# Mutating an antibody Fv against a plasmid stabilization system protein

The starting design was an antibody Fv that sat against its target, a plasmid stabilization system protein, almost entirely through its VH loops.

Target: MQKGMLFLIPYGVMAVNDFKERYTKDFLKDLKKIKSDFSLQERLKSKIQEILKNPYHYKSLRNVLKNRRRTHISSFVLIFEVIDSEGVVAFHVFKHHDEVY

Starting design: VH: QVQLQESGPGLVKPSETLSVTCTVSGGSVSSSIYYWGWIRQPPGKGLEWIGSIYYDESTDYNPSLKSRVTISVDTSKNQFSLKLSSVTAADTAVYYCARGFTTLDLDFPLNYYQTFDHWGQGTLVTVSS VL: DIQMTQSPSTLSASVGDSVTITCRASQSISSNLAWYQQKPGKAPKLLIYKASTLQSGVPSRFSGSGSGTEFTLTISSLQPDDFATYYCQQWSDGVITFGQGTKLEIK

The predicted pose of the binder on its target:
Amino acid sequence: MQKGMLFLIPYGVMAVNDFKERYTKDFLKDLKKIKSDFSLQERLKSKIQEILKNPYHYKSLRNVLKNRRRTHISSFVLIFEVIDSEGVVAFHVFKHHDEVY
Amino acid sequence: QVQLQESGPGLVKPSETLSVTCTVSGGSVSSSIYYWGWIRQPPGKGLEWIGSIYYDESTDYNPSLKSRVTISVDTSKNQFSLKLSSVTAADTAVYYCARGFTTLDLDFPLNYYQTFDHWGQGTLVTVSS
Amino acid sequence: DIQMTQSPSTLSASVGDSVTITCRASQSISSNLAWYQQKPGKAPKLLIYKASTLQSGVPSRFSGSGSGTEFTLTISSLQPDDFATYYCQQWSDGVITFGQGTKLEIK
């Protein structure tokens, strides 16, 4: 690890080393189901911004989905994937936990 | 890094079907975060979007061309293709394939944005007797 | 359908100048606008999406602004490589429309 380089990169200040967001068509379908829930949308926005700053903070899924990570907003599950080669975070699922299992 | 390459005939007769294929390398036409588009440009003129296809094979077409356009995907060859029927001289153009992505603005209301971030080199198709 | 009108059609400028290209939509498209650069004989290259977000690898002298019906692309401190044709692009309700283009020529 280079001396001081990792610790000198300011969190959330520089767009240069921030991930870009991408959304799957399935994720967009999930969002249509919550279009009238403005409070949930605002919490989702905040969570996505948090994820883009530090996506590796979140727990990886297991088995065939090991490249995907998850978190929760209330009873909803948010599943995303870090694609390092493209510098993006791909958002796959935002569903009530009862619909995921 | 994704690369796109168009292929097809250089010359098509009027009233026939124009067919162009895009071969994708360095990525997958089945990717759930990208969509695949066809855009054309008549010589010396501007860009015209023809249509787009998604990983689930659903399509969006330019309303002015919709009755003559079919876009399809062949996942086994990692290709997607354009067919434009009943062509005239007005269909003479450089045909581009492109990869697009969807992003969104989480400020209410939810707004979706679609743009093309990688393009093929284009192939000229001339419609002439 | 939404029409996109660019102005000017042709713009002459010198290296080091700053220029502004305008794109107008026939109805509100929120921030659903992208800008592309095209050089002769080459494919378009994405510069800006969401009206003002710079694509990775695009120089910071390119900037975009606007929302609703009027949008601008500004190129500060023109370089020789910037002389090209520029297109705006909108998306609305499953339909993509390009502006007619603005040719930026060396004076």
């Amino acid at each position: 690890m280079q001396k001081g380089m990792l610790f000198l990169i300011p969190y959330g200040v520089m767009a240069v080393n921030d991930f870009k967001e991408r959304y799957t068509k399935d994720f967009l379908k999930d969002l249509k189901k919550i279009k009238s829930d403005f409070s949930l949308q605002e919490r989702l926005k905040s969570k996505i911004q948090e994820i883009l700053k530090n996506p590796y903070h979140y727990k990886s899924l297991r088995n065939v989905l090991k490249n995907r990570r998850r978190t929760h907003i209330s009873s909803f599950v948010l599943i995303f994937e870090v694609i390092d080669s493209e510098g993006v975070v791909a958002f796959h699922v935002f569903k009530h936990h009862d619909e995921v299992y | 890094q994704v690369q796109l390459q168009e292929s097809g005939p250089g010359l098509v007769k009027p009233s026939e079907t124009l067919s162009v294929t895009c071969t994708v390398s360095g990525g997958s036409v089945s990717s759930s975060i990208y969509y695949w588009g066809w855009i054309r440009q008549p010589p010396g003129k501007g860009l015209e979007w023809i249509g787009s296809i998604y990983y689930d094979e659903s399509t969006d077409y330019n309303p002015s061309l919709k009755s003559r356009v079919t876009i399809s995907v062949d996942t086994s060859k990692n290709q997607f293709s354009l067919k434009l029927s009943s062509v005239t001289a007005a269909d003479t153009a450089v045909y581009y394939c492109a990869r697009g992505f969807t992003t969104l603005d989480l400020d209410f209301p939810l707004n979706y944005y679609q743009t093309f971030d990688h393009w093929g080199q284009g192939t000229l198709v001339t419609v002439s007797s | 359908d939404i029409q996109m009108t660019q102005s000017p059609s042709t713009l002459s400028a010198s290296v080091g100048d700053s220029v502004t290209i305008t794109c107008r939509a026939s109805q509100s498209i929120s921030s659903n606008l992208a800008w592309y650069q095209q050089k002769p004989g080459k494919a378009p290259k994405l510069l800006i999406y969401k009206a003002s977000t710079l694509q990775s690898g695009v120089p910071s002298r390119f900037s975009g602004s606007g929302s609703g019906t009027e949008f601008t692309l500004t190129i500060s401190s023109l370089q020789p490589d910037d002389f090209a044709t520029y297109y705006c692009q909108q998306w609305s309700d499953g339909v993509i429309t390009f502006g007619q283009g603005t040719k930026l020529e060396i004076k």

All structures and effects on binding described here were computed, not measured in a laboratory. Numbering is sequential along each chain, and binder residues are marked VH or VL.

The long CDR-H3 laid hydrophobic side chains against target Y23, L28 and L31, while VH R99 and VH D107 formed salt bridges with target E86 and K45, respectively. CDR-H1 also reached target E86, CDR-H2 engaged target K25 and D26, and VL K50 paired with target E21.

## Step 1: VH D107F

With VH D107F, the binder was predicted to perform about like the starting design. The aspartate's salt bridge to target K45 gave way to a glancing contact from phenylalanine. Elsewhere, VH L104 gained packing against target L28, and VH Y55 lost a hydrogen bond to the target D26 backbone. The mutation was not kept.

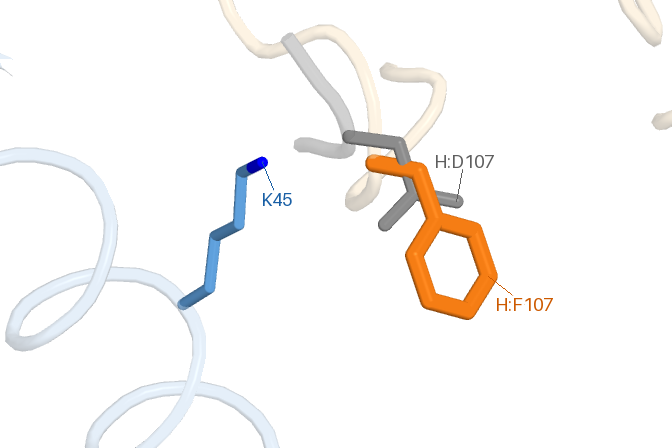
VH D107F beside target K45, with the old side chain gray, the new one orange and the target blue. Throughout, dashed lines are the polar contacts of just the one model drawn; the text counts only contacts that most of the models share.

## Step 2: VH Y34W

VH Y34W was expected to strengthen the complex, and this variant became the current lead. The CDR-H1 tyrosine had both hydrogen-bonded to target E86 and rested against it; tryptophan kept only the packing. VH I33 and VH Y55 shed some contacts, and VH D117 came near the like-charged target E86. The broader ring may have fitted better, though the contacts alone did not explain the gain.

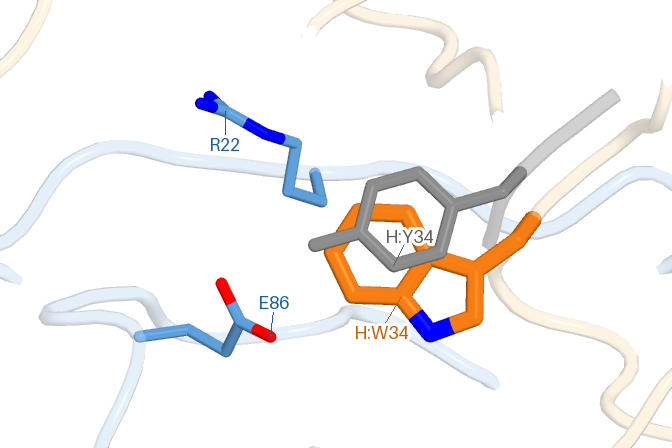
VH Y34W with target R22 and E86.

## Step 3: VH L104A

Taken alone, VH L104A gave tighter predicted binding than the current lead and was carried forward. Alanine kept the leucine's contact with target Y23. Nearby in CDR-H3, VH L106 now reached target Y23 and VH F108 reached target L31, while in CDR-H2, VH Y54 left target K25. The smaller side chain probably let its neighbours settle closer.

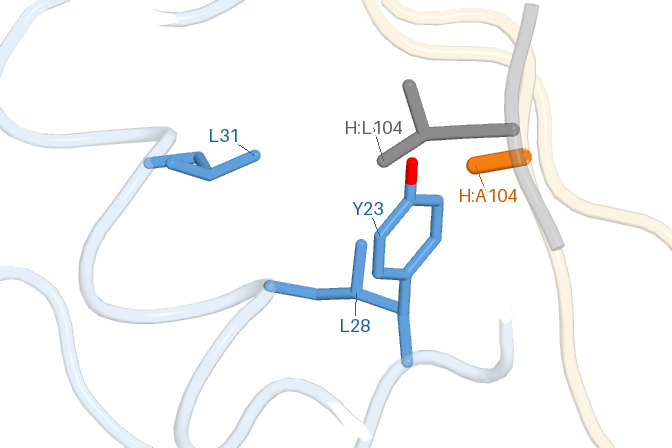
VH L104A with target Y23, L28 and L31.

## Step 4: VH T103N+L106E+Y112W

The modelled interaction suffered with VH T103N+L106E+Y112W, so the set was dropped. VH N103 lacked the threonine's hydrogen bond to target E21. VH E106 made no lasting contact where leucine had met target Y23 and K45, and the VH D107 salt bridge went too. VH W112 kept target L28 and added target K32. The losses apparently outweighed the gains, but no single mutation could be blamed.

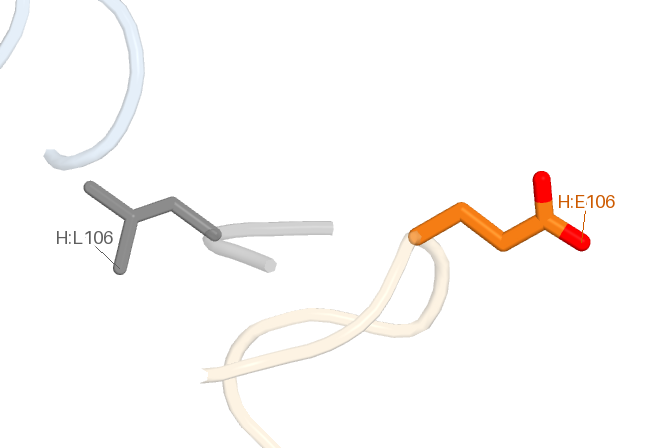
VH L106E, with the old binder laid onto the new pose and no target residue close enough to draw.

## Step 5: VH D107Q

With VH D107Q, the binder's computed hold on the target was essentially unchanged, and the current lead stayed. Neutral glutamine only brushed target K45, where aspartate had formed a salt bridge. That pairing seemed to be worth little, as is common when water competes for both charges.

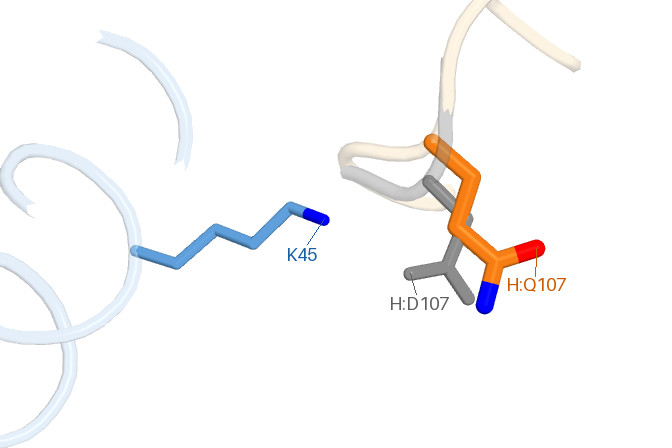
VH D107Q with target K45.

## Step 6: VH R99T+L106V+L110G

VH R99T+L106V+L110G was predicted to fall far short of the current lead and was discarded. VH T99 lost the arginine's salt bridge to target E86, and VH G110 lost the leucine's packing against target L31. VH V106 still lay against target Y23 and K45, but without the backbone hydrogen bond to the lysine. Any of these CDR-H3 losses could have mattered, as could glycine's flexibility.

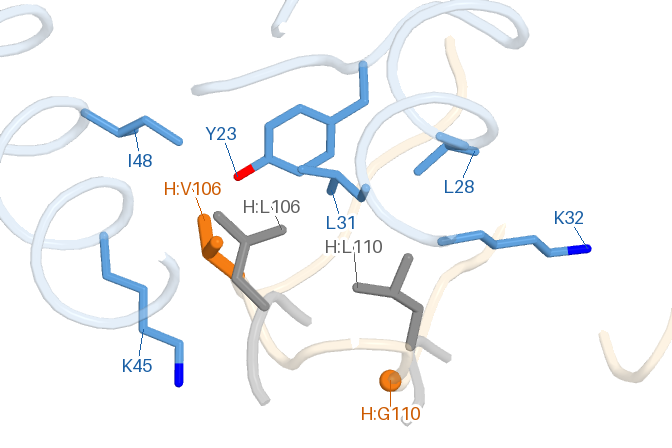
VH L106V+L110G with target Y23, L28, L31, K32, K45 and I48.

## Step 7: VH W34S

VH W34S was expected to weaken the complex, so tryptophan stayed. Serine made no stable contact where the ring had covered target E86. VH I33 also lost target H92, and hydrogen bonds to target K45 and R22 disappeared. Together with step 2, this suggested that the position rewarded a broad aromatic surface more than a hydroxyl.

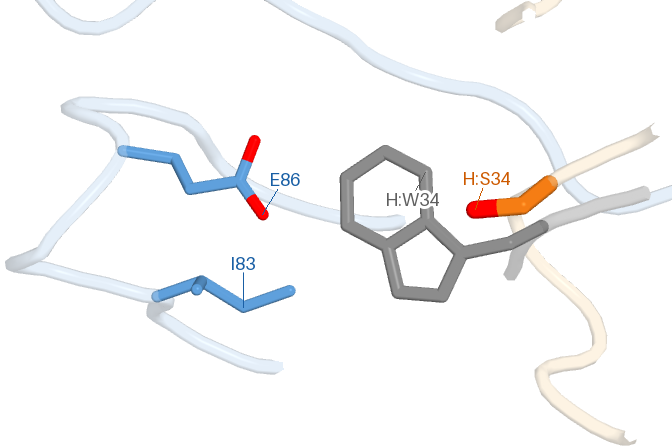
VH W34S with target I83 and E86.

## Step 8: VH D117P

On its own, VH D117P gave much weaker predicted binding and was rejected. Proline removed the negative charge near target E86, which might have seemed helpful. However, the backbone hydrogen bond between VH T102 and target Y23 vanished, along with contacts to target H92 and R22. A rigid proline at the base of CDR-H3 plausibly distorted the loop.

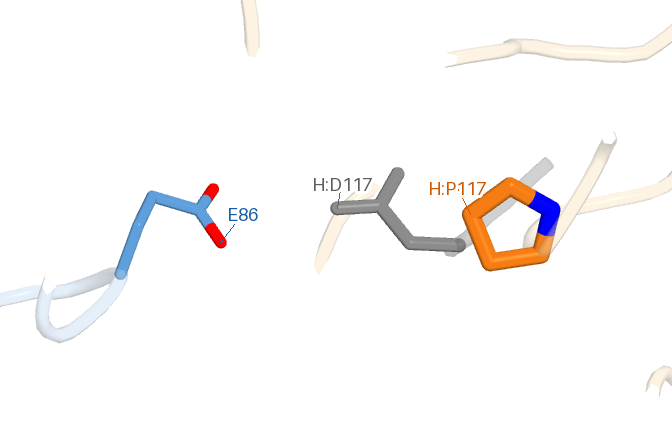
VH D117P with target E86.

## Step 9: VH D107K

The modelled interaction was largely unaffected by VH D107K, which was not adopted. The salt bridge became a marginal contact with target K45, while VH L106 picked up target I48 and VL Y49 lost its hydrogen bond to target R22. Even charge reversal was tolerated, perhaps because the flexible lysines could avoid each other.

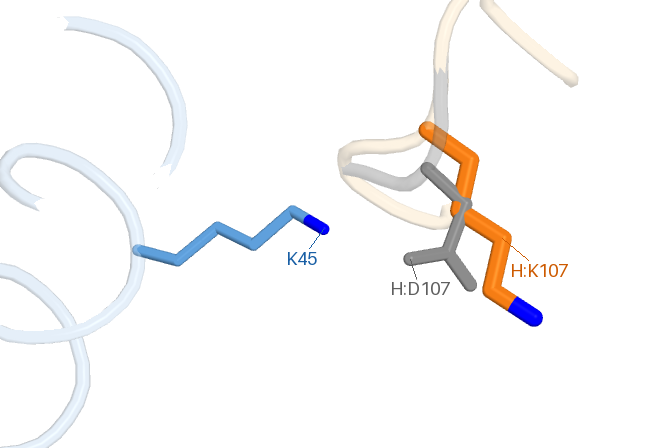
VH D107K with target K45.

## Step 10: VH I33V

With VH I33V, the computed hold tightened, and the variant became the current lead. In CDR-H1, isoleucine had packed against target I83, A90 and H92; valine kept all but the histidine. The shorter branched side chain may have fitted this patch more comfortably, but no new contact accounted for the improvement.

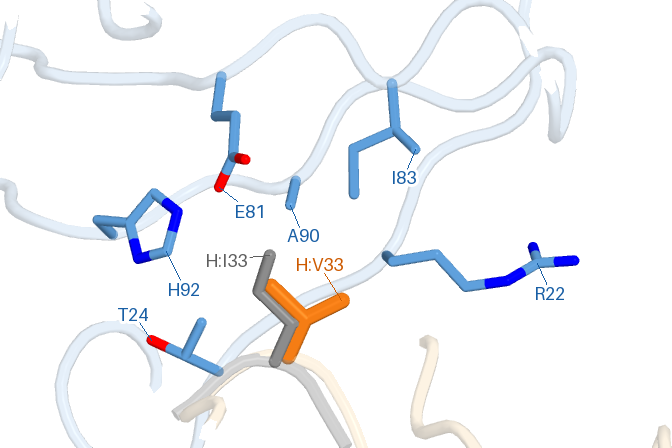
VH I33V with target R22, T24, E81, I83, A90 and H92.

## Step 11: VH V33S+A104W+L110W

VH V33S+A104W+L110W was predicted to underperform the current lead by a wide margin and was dropped. The replaced residues had touched target I83, A90, Y23 and L31. The variant could not be placed reliably on the target, so its contacts were unknown. Crowding by the tryptophans and lost hydrophobic packing at the serine were possible causes.

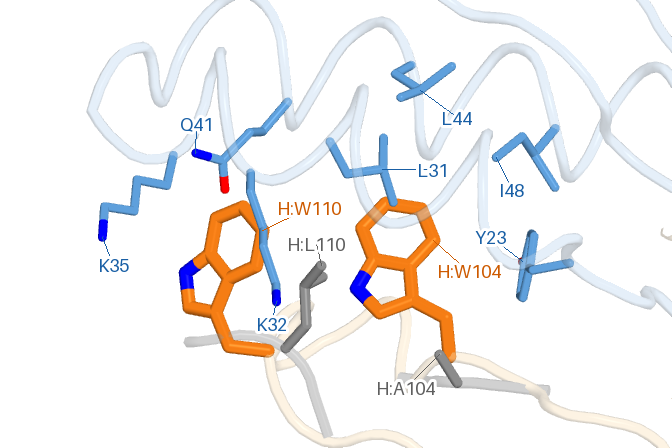
VH A104W+L110W with target residues including Y23, L31, K35 and Q41.

## Step 12: VH D107Q+Y112T+Y113F

VH D107Q+Y112T+Y113F was expected to strengthen the complex, and all three mutations joined the current lead. VH Q107 hydrogen-bonded to target K45 in place of the salt bridge, VH T112 kept target L28 and added Y23, and VH position 113 had no persistent contact before or after. VH T103 and A104 gained backbone-mediated hydrogen bonds with target E21, while VH L106 left target Y23 and K45.

CDR-H3 appeared to have reseated along the target strand. VH D107Q had been neutral in an earlier lead, so the gain may have depended on the other mutations or on the combination.

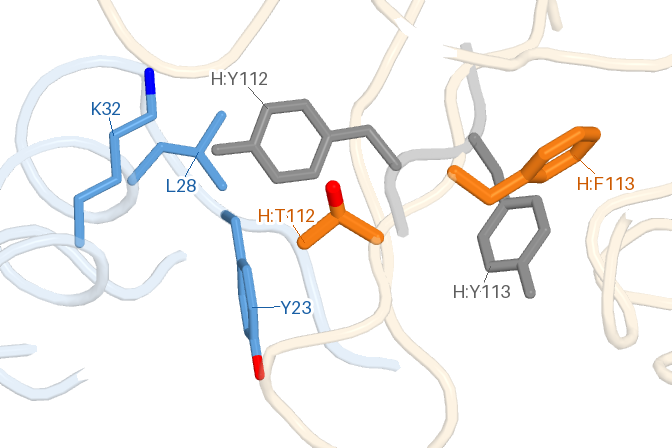
VH Y112T+Y113F with target Y23, L28 and K32.

## Step 13: VH T102F

By itself, VH T102F was predicted to bind less tightly than the current lead and was not kept. Threonine had packed against target Y23 and L28 and shared a backbone hydrogen bond with that tyrosine. Phenylalanine met target K25 and L28 without that bond, and the new hydrogen bonds to target E21 disappeared. The ring probably pushed the loop off the strand.

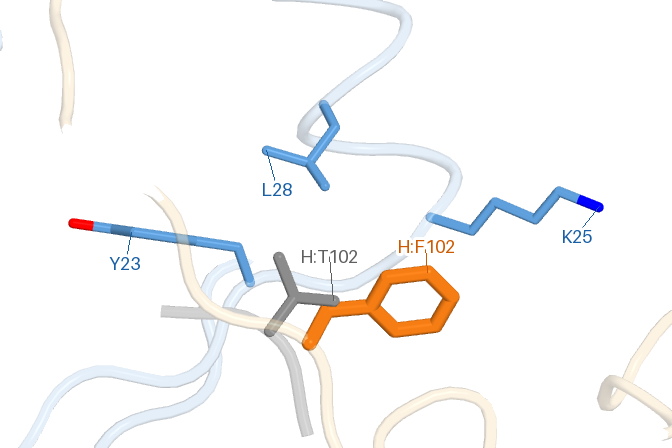
VH T102F with target Y23, K25 and L28.

## Step 14: VH F101Q+A104Y+L106E

The modelled interaction suffered badly with VH F101Q+A104Y+L106E, leaving the current lead in place. VH Q101 kept target R22 and added a hydrogen bond to it. VH Y104 lay against target E21 and Y23 but lost its backbone hydrogen bond, and VH E106 traded target E21, Q49 and L52 for a backbone hydrogen bond to target K45. VH T102 and T103 also lost their bonds to the target backbone. Disrupted strand pairing was a likely cause, though no mutation was isolated.

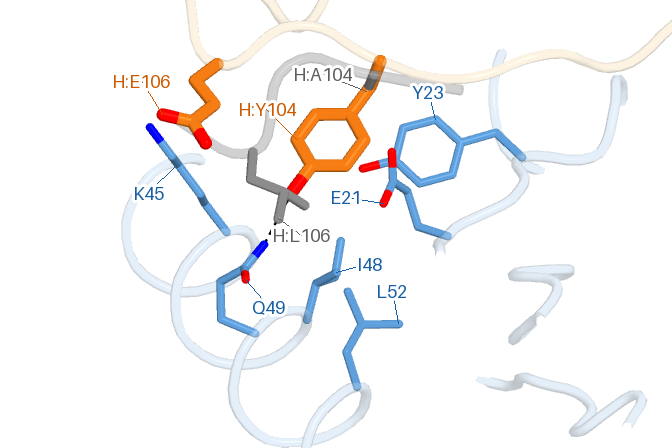
VH A104Y+L106E with target E21, Y23, K45, I48, Q49 and L52.

## Step 15: VL S56M

With VL S56M, the computed hold stayed about the same, and serine was retained. This CDR-L2 residue had made no regular contact, and methionine merely grazed target E86 and G87, presumably too lightly to matter.

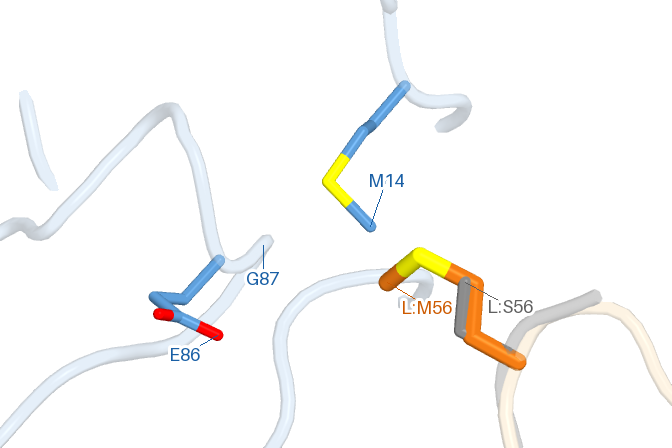
VL S56M with target M14, E86 and G87.

## Step 16: VH Y35S

VH Y35S was predicted to perform much like the current lead and was not carried forward. Neither tyrosine nor serine engaged the target consistently, which probably explained why this CDR-H1 position tolerated losing its ring.

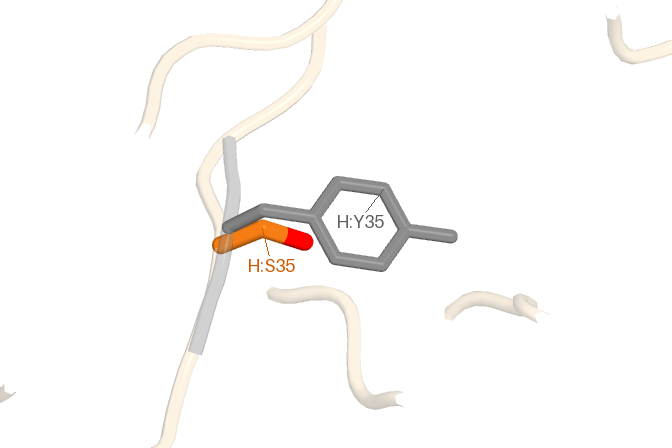
VH Y35S, with no target residue close enough to draw.

## The final design and what the predictions favor

The best design carried VH I33V+Y34W+L104A+D107Q+Y112T+Y113F. It was predicted to bind far better than the start, with a confidently modelled interface.

Final design: VH: QVQLQESGPGLVKPSETLSVTCTVSGGSVSSSVWYWGWIRQPPGKGLEWIGSIYYDESTDYNPSLKSRVTISVDTSKNQFSLKLSSVTAADTAVYYCARGFTTADLQFPLNTFQTFDHWGQGTLVTVSS VL: DIQMTQSPSTLSASVGDSVTITCRASQSISSNLAWYQQKPGKAPKLLIYKASTLQSGVPSRFSGSGSGTEFTLTISSLQPDDFATYYCQQWSDGVITFGQGTKLEIK

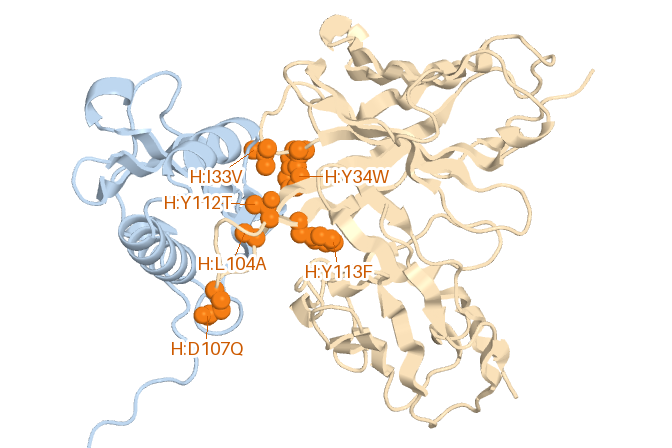
The whole final complex, with the target pale blue, the binder pale orange and the side chains that differ from the start as orange spheres.

The predictions favor a CDR-H3 that hydrogen-bonds along target E21 to Y23, with compact side chains at VH T102, T103 and A104. Around it, VH L106 meets target L52, VH L110 meets target L31, VH T112 meets target Y23 and L28, and VH R99 pairs with target E86, although these positions were only mutated in combinations. CDR-H1 does best with a small hydrophobe at VH 33 and a large aromatic at VH 34. The polar CDR-H2 contacts with target K25 and D26 remained but went untested.

VH 107 tolerates varied chemistry, and the swaps at VH 35 and VL 56 made little difference. The predictions argue against bulk at VH 102, serine at VH 34 and proline at VH 117. Less certainly, they disfavor large aromatics at VH 104, glutamate at VH 106, and giving up VH R99 or L110.